The target is the Pathogenicity locus protein from Burkholderiales, possibly just one domain of it.

Target sequence: MFSQKSPTTSSSEYTAAIEDLQRIPGVGPSIAQDLYEQGWRRVDELKGVDPQALYQRQCELQGGHVDRCRLYVARCAVYFAESPHPDPEKLKWWNWKHGH

Starting nanobody, numbered sequentially along the chain: QVQLQESGGGLVQPGGSLRLSCAASGLTFSLYYASWYRQAPGKERELVATTYLSEGSTQYADSVKGRFTISRDNAKNTVSLQMNSLKPEDTAVYYCNLSSLFRYEPGNYWGQGTQVTVSS

All structures and outcomes here come from computation, and no affinity has been measured.

The first step puts asparagine in place of the binder's Arg103, in CDR3. The arginine forms a salt bridge with target Glu82, lies against Gly48 and Asp50, and hydrogen-bonds to the backbones of Gly48 and Val49. This substitution is expected to lower affinity, and the baseline stays. The variant has no reliable pose to inspect, but a short, neutral asparagine probably cannot replace arginine's reach and charge.

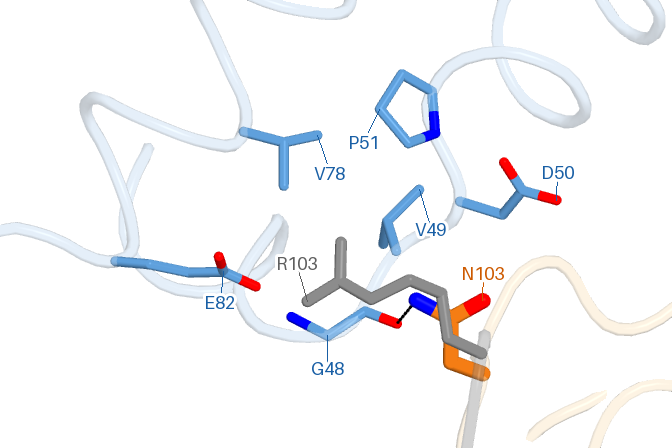
Asparagine in place of Arg103, with target Gly48, Asp50 and Glu82 (old side chain gray, new one orange, target residues blue). Each close-up shows one of several predicted models, with close polar atoms joined by dashes; a bond that most other predictions lack is treated as absent in the text.

Next comes methionine in place of Phe102, whose ring rests on the target's Gly48 and Val49. The modelled interface is plausibly more stable, so this becomes the baseline. Methionine touches the same residues, which leaves the gain unexplained by contacts, though a flexible hydrophobic chain may settle more easily against this loop.

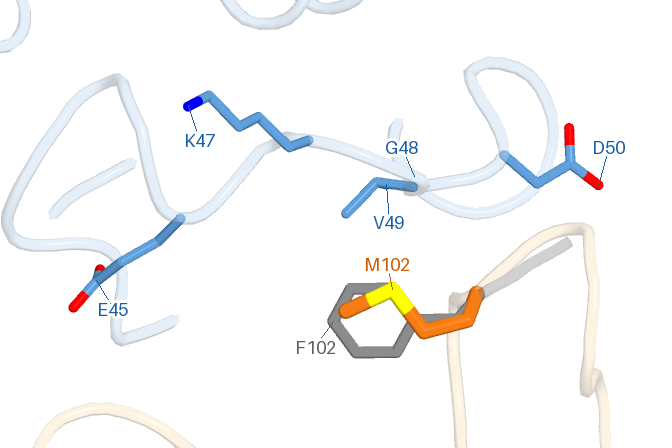
Methionine in place of Phe102, with target Gly48 and Val49.

Serine then goes in place of Met102, at that same patch. The binder is predicted to hold the target less firmly, and methionine stays. Serine only grazes target Gly48 and Val49, the pose moves, and binder Tyr33 comes off target Arg57. The position seems to need enough nonpolar bulk to cover the loop.

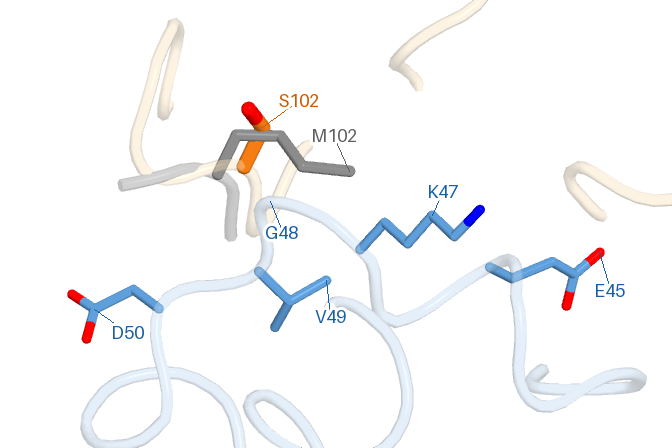
Serine in place of Met102, with target Gly48 and Val49.

The next step combines arginine in place of Leu31, valine in place of Leu101 and tryptophan in place of Met102. Leu31 has no stable contact, Leu101 touches target Ala53 and shares a backbone hydrogen bond with Asp50, and Met102 covers Gly48 and Val49. Next to the baseline, this variant is predicted to bind better, and all three substitutions carry forward.

Arg31 makes no lasting contact either, Val101 keeps the backbone bond and meets target Trp40, and Trp102 lies on Gly48. In the shifted pose, binder Tyr33 hydrogen-bonds to Trp40 and Tyr52 moves from target Gln38 onto Trp40, while Arg103 loses its bond to target Val49. Gathering around Trp40 may be the benefit, but no single substitution can take the credit.

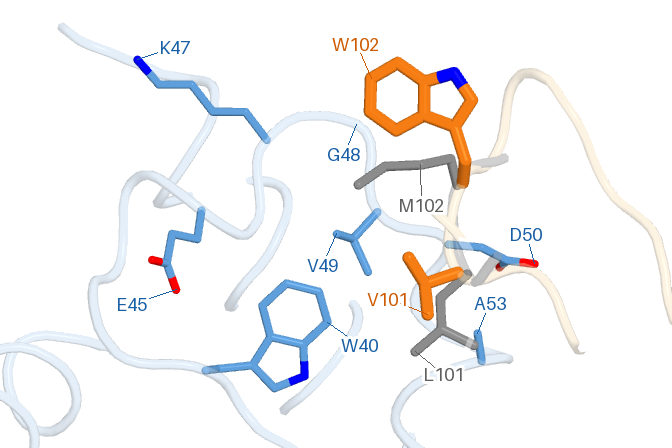
Valine in place of Leu101 and tryptophan in place of Met102, with target Trp40, Gly48, Asp50 and Ala53.

Now try serine in place of Tyr33, a CDR1 residue that hydrogen-bonds to target Gln38 and Trp40 and leans on Arg57. Carrying serine, the design is predicted to be a much weaker binder, so tyrosine stays. Serine finds a hydrogen bond to Arg57, but the original contacts go, the pose shifts and binder Tyr52 leaves Trp40. A hydroxyl apparently needs the ring beneath it to span this site.

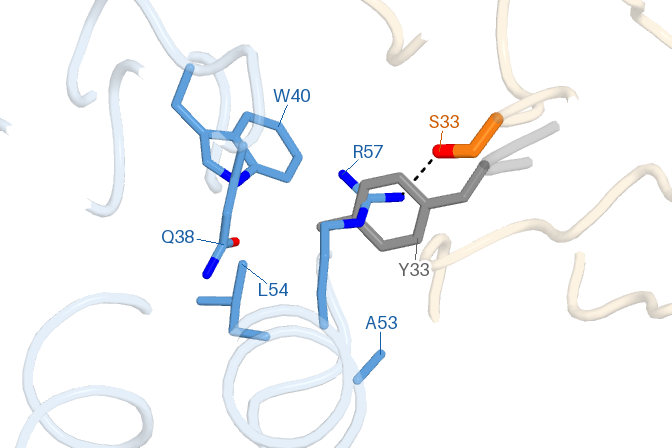
Serine in place of Tyr33, with target Gln38, Trp40 and Arg57.

Threonine in place of Val101 alters the residue that sits against target Trp40 and bonds to the Asp50 backbone. It is expected to raise affinity, and it joins the baseline. The contacts are unchanged, so they do not explain the gain. Threonine has nearly valine's shape, and its hydroxyl may simply suit a partly exposed spot.

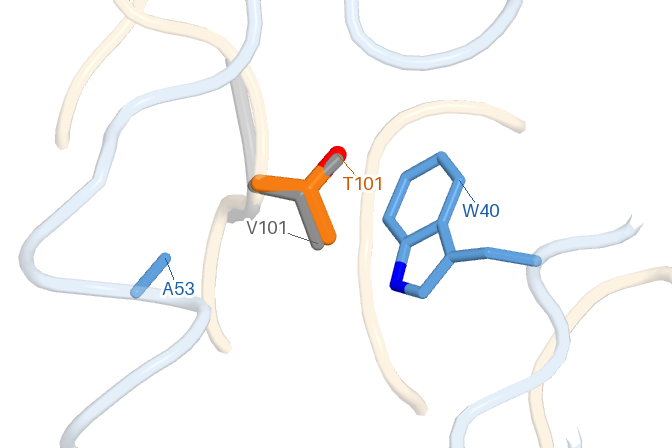
Threonine in place of Val101, with target Trp40 and Ala53.

The following step puts phenylalanine in place of both Leu53 and Ser99, neither of which has a steady contact, and valine in place of Thr101, beside target Trp40. The modelled interface is plausibly less stable, and none is kept. Yet Phe53 reaches Trp40, Phe99 lies on target Ala53, Gln56 and Arg57, and Val101 adds target Val49 and Ala53. Binder Glu55, meanwhile, loses its backbone bond to target Arg41. Added contact evidently need not mean a better fit, though the responsible substitution is not isolated.

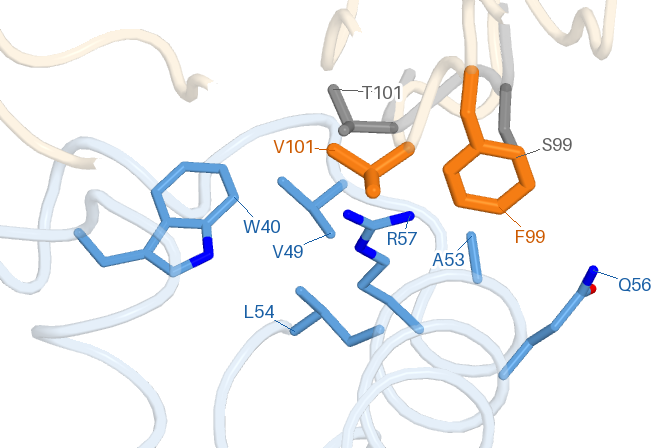
Valine in place of Thr101 and phenylalanine in place of Ser99, with target Trp40, Ala53, Gln56 and Arg57.

Phenylalanine in place of Ser99 and valine in place of Thr101 are then paired with serine in place of Tyr104, which only brushes target Gly48. The binder is predicted to hold the target about as firmly, and the baseline is unchanged. Phe99 and Val101 make the same contacts as in the previous step, and Ser104 makes no steady ones. Binder Tyr52 leaves target Trp40 as Trp102 reaches it, and Ser54 loses its bond to target Gly39. Gains and losses may cancel, and Tyr104 looks dispensable in this combination.

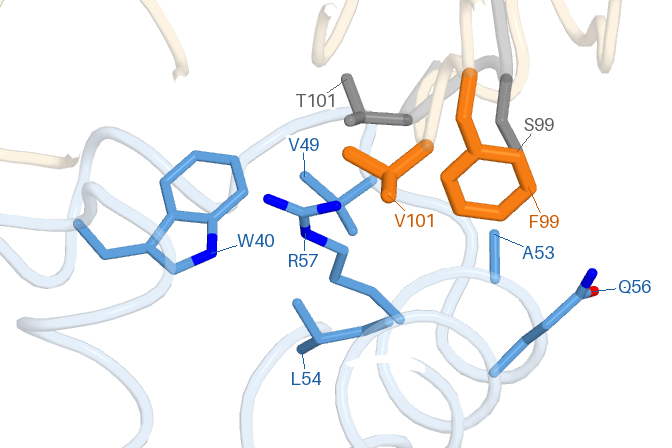
Valine in place of Thr101 and phenylalanine in place of Ser99, with target Trp40, Val49, Ala53 and Arg57.

Phenylalanine in place of Leu53 is next tested alone, at a CDR2 position with no lasting target contact. Next to the baseline, the variant is predicted to bind far worse, so leucine stays. No dependable pose emerges. The ring might crowd target Trp40 or disturb CDR2, and it may also have contributed to the milder decline of the earlier combination containing it.

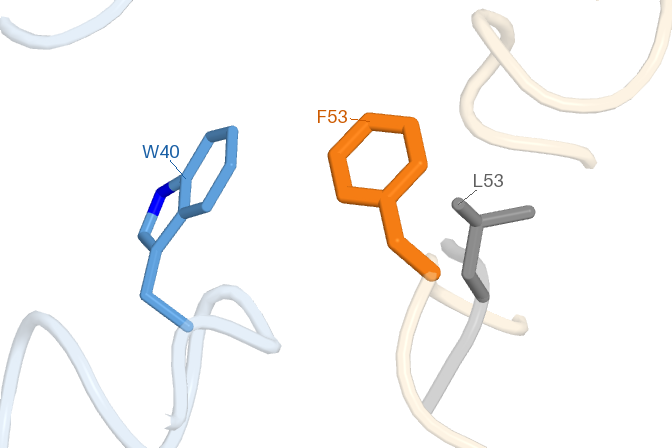
Phenylalanine in place of Leu53, with target Trp40.

Staying in CDR2, one step puts glycine in place of Tyr52, asparagine in place of Ser54 and glycine in place of Glu55. Tyr52 covers target Gly39 and Trp40, Ser54 bonds to the Gly39 backbone and touches Arg41, and the Glu55 backbone bonds to Arg41. Carrying these, the design is predicted to be a weaker binder and is set aside. Gly52 and Asn54 barely reach the target, and Gly55 has no stable contact. New contacts from binder Thr51, Leu53 and Ser57 apparently cannot compensate, and the glycines may also loosen the loop.

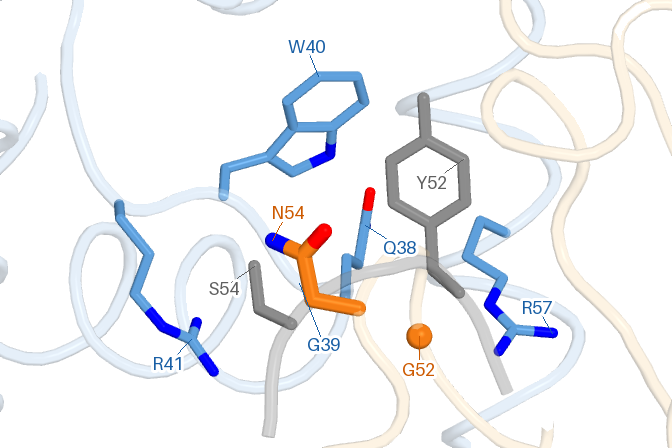
Glycine in place of Tyr52 and asparagine in place of Ser54, with target Gly39, Trp40 and Arg41.

Glutamine in place of Ser35 lengthens a binder residue that just grazes target Arg57. It is expected to lower affinity sharply and is dropped. Glutamine gets no better hold on Arg57, while binder Thr50 loses both its hydrogen bond and its packing with that arginine, and Tyr33 loses its bond to target Gln38. The larger side chain likely disturbs neighbors that do the binding.

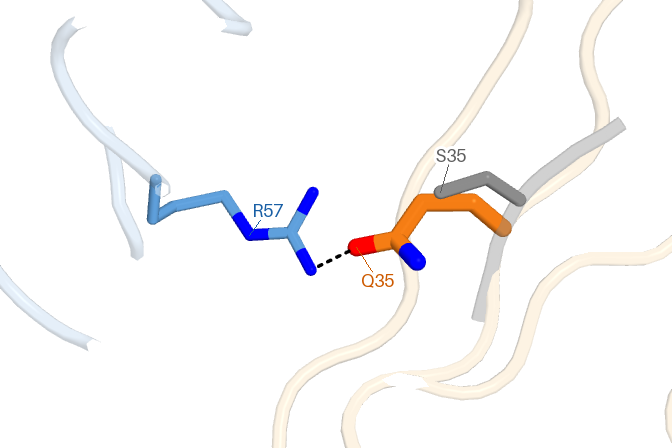
Glutamine in place of Ser35, with target Arg57.

Methionine in place of Tyr33 returns to the residue linking target Gln38, Trp40 and Arg57. The modelled interface is plausibly much less stable, and tyrosine remains. Methionine touches Trp40 but makes none of tyrosine's hydrogen bonds. The pose moves, taking binder Thr50 off Arg57 and Tyr52 off Trp40, and new polar contacts elsewhere do not rescue it. Hydrophobic bulk alone seems as inadequate as serine's hydroxyl alone.

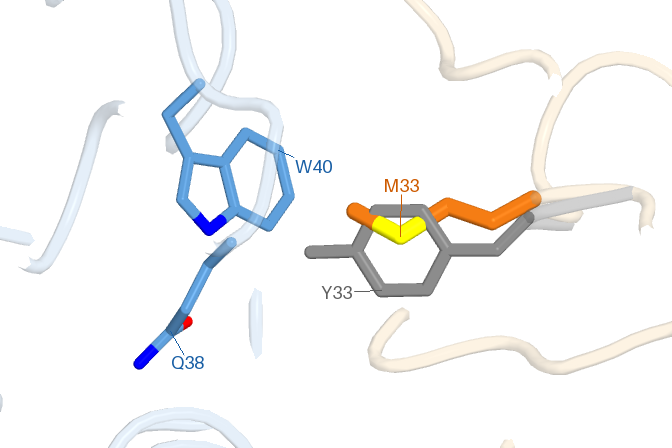
Methionine in place of Tyr33, with target Gln38 and Trp40 and the old binder laid onto the new pose.

Then comes isoleucine in place of the binder's Ser57, which lightly touches target Glu37, Gln38, Gly39 and Arg41. The binder is predicted to hold the target far less firmly, so serine stays. Without a trustworthy pose the cause is uncertain, but a branched, greasy side chain may be too big for this close, polar spot.

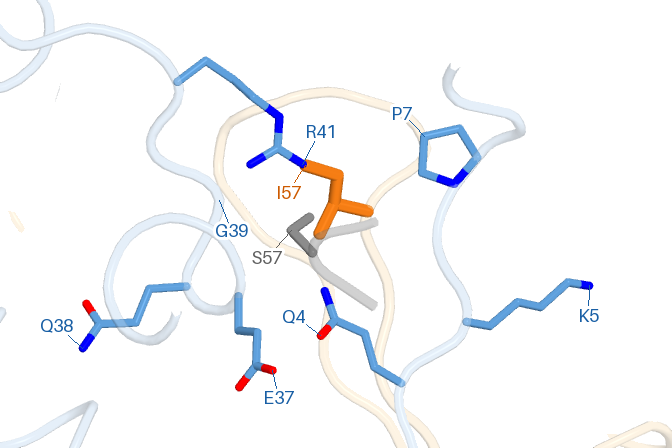
Isoleucine in place of Ser57, with target Glu37, Gln38, Gly39 and Arg41.

Histidine in place of Arg103 revisits the residue that lies along target Gly48 and Asp50 and pairs with Glu82. Next to the baseline, this variant is predicted to bind far worse and is not kept. The backbone bond to Gly48 survives, but the packing and the Glu82 salt bridge vanish. Binder Ser54 also loses its contacts, although Glu55 gains a salt bridge to target Arg41. As with asparagine, a shorter, mostly neutral side chain seems unable to do arginine's job.

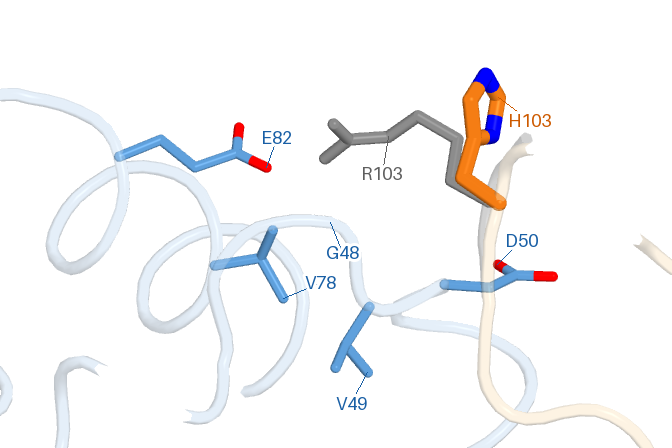
Histidine in place of Arg103, with target Gly48, Asp50 and Glu82.

Asparagine in place of Tyr33 puts an amide where the ring meets target Arg57 and the tyrosine bonds to Gln38 and Trp40. Carrying it, the design is predicted to be a much weaker binder, and the baseline stands. No pose can be assigned with confidence. Together with serine and methionine, this suggests the site needs tyrosine's length, flat surface and polar tip all at once.

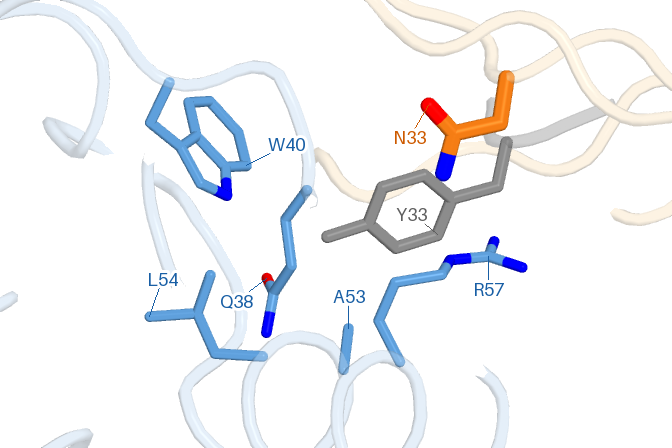
Asparagine in place of Tyr33, with target Gln38, Trp40 and Arg57.

Another step puts leucine in place of both Tyr52 and Thr101, and phenylalanine in place of Trp102. Tyr52 rests on target Gly39 and Trp40, Thr101 on Trp40, and Trp102 on Gly48. The set is expected to lower affinity greatly and is discarded. Leu101 keeps threonine's contacts and Phe102 adds target Val49, but Leu52 no longer reaches Trp40. Binder Tyr33 loses its bond to Trp40, and Ser54 leaves Gly39. A poorer grip around Trp40 is a reasonable explanation, without singling out any one substitution.

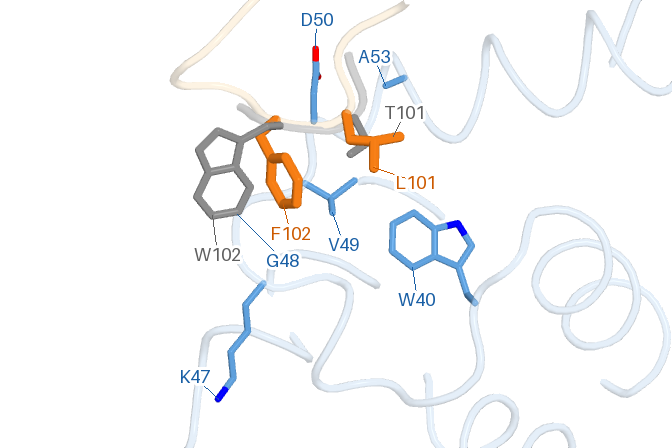
Leucine in place of Thr101 and phenylalanine in place of Trp102, with target Trp40, Gly48 and Val49.

Threonine in place of Ser57 adds just a methyl group to the binder residue skimming target Glu37 through Gly39 and Arg41. The modelled interface is plausibly less stable, so serine is retained. Threonine settles against Glu37, but binder Ser54 loses its hold on Gly39 and Arg41. The penalty is smaller than isoleucine's, consistent with a tight space where added bulk displaces CDR2.

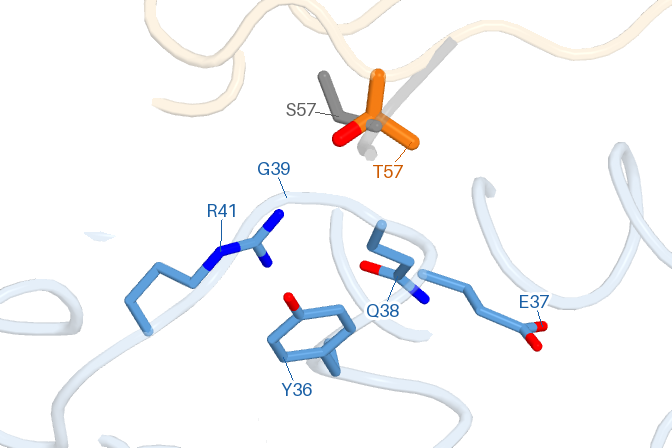
Threonine in place of Ser57, with target Glu37, Gly39 and Arg41.

Aspartate in place of Ser54 changes the residue that bonds to the target's Gly39 backbone and nestles against Gly39 and Arg41. The binder is predicted to hold the target far less firmly, and serine stays. Aspartate does form a salt bridge with Arg41, but the Gly39 bond disappears, as do the bonds from binder Glu55 to Arg41 and from Gln59 to target Glu37. Serine's small size and hydrogen-donating hydroxyl likely matter more than a charge pair, which would also fit asparagine's slight contact here earlier.

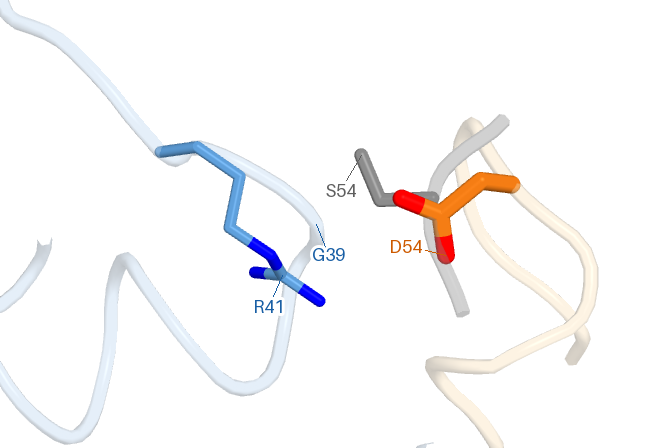
Aspartate in place of Ser54, with target Gly39 and Arg41.

A further step combines threonine in place of Ser35, aspartate in place of Ser100 and isoleucine in place of Thr101. The serines lightly touch target Arg57 and Ala53, respectively, while Thr101 meets Trp40 and the Asp50 backbone. Next to the baseline, this variant is predicted to bind far worse and is not adopted. It yields no credible pose. Crowding, or a negative charge near target Asp50, could be involved, but the effects cannot be separated.

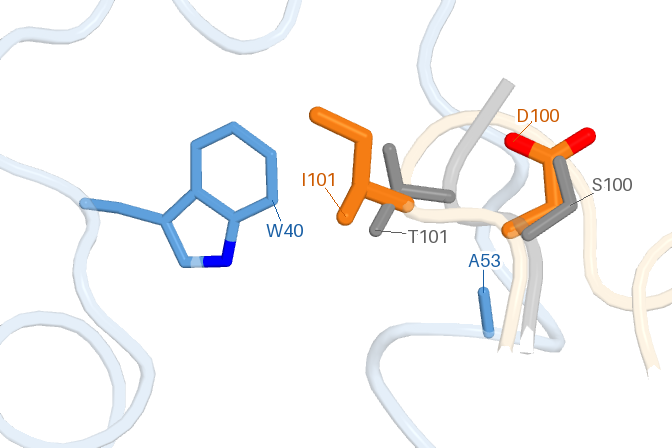
Isoleucine in place of Thr101 and aspartate in place of Ser100, with target Trp40 and Ala53 and the variant laid onto the earlier design's pose.

The best design overall therefore has arginine in place of Leu31, threonine in place of Leu101 and tryptophan in place of Phe102. It is predicted to bind far better than the starting nanobody, with a confidently modelled interface.

Final sequence: QVQLQESGGGLVQPGGSLRLSCAASGLTFSRYYASWYRQAPGKERELVATTYLSEGSTQYADSVKGRFTISRDNAKNTVSLQMNSLKPEDTAVYYCNLSSTWRYEPGNYWGQGTQVTVSS

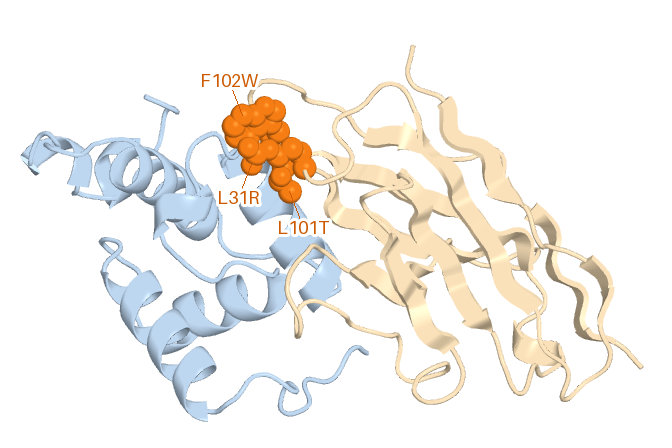
The whole final complex, with the target pale blue, the binder pale orange and side chains that differ from the start as orange spheres.

The predictions favor a binder that surrounds the target's Trp40 and grips the loops on either side. Binder position 33 wants tyrosine, bonding to target Gln38 and Trp40 while lying on Arg57, which binder Thr50 also holds. Position 103 wants arginine, long and charged enough to reach target Glu82. Threonine is preferred to valine at 101, where the backbone pairs with target Asp50, and 102 favors a sizable hydrophobic side chain over target Gly48. Tyr52 is worth keeping against target Gly39 and Trp40, although it was only changed in combinations, and there is no separate evidence that Arg31 helps.

The predictions also favor small serines at binder positions 35, 54 and 57, and leucine over phenylalanine at 53. Avoid enlarging those residues, shortening Tyr33 or Arg103, or shrinking 102 to serine. On this target, a new salt bridge or hydrophobic contact is a poor trade when it costs the existing hydrogen bonds to the Glu37 to Arg41 stretch.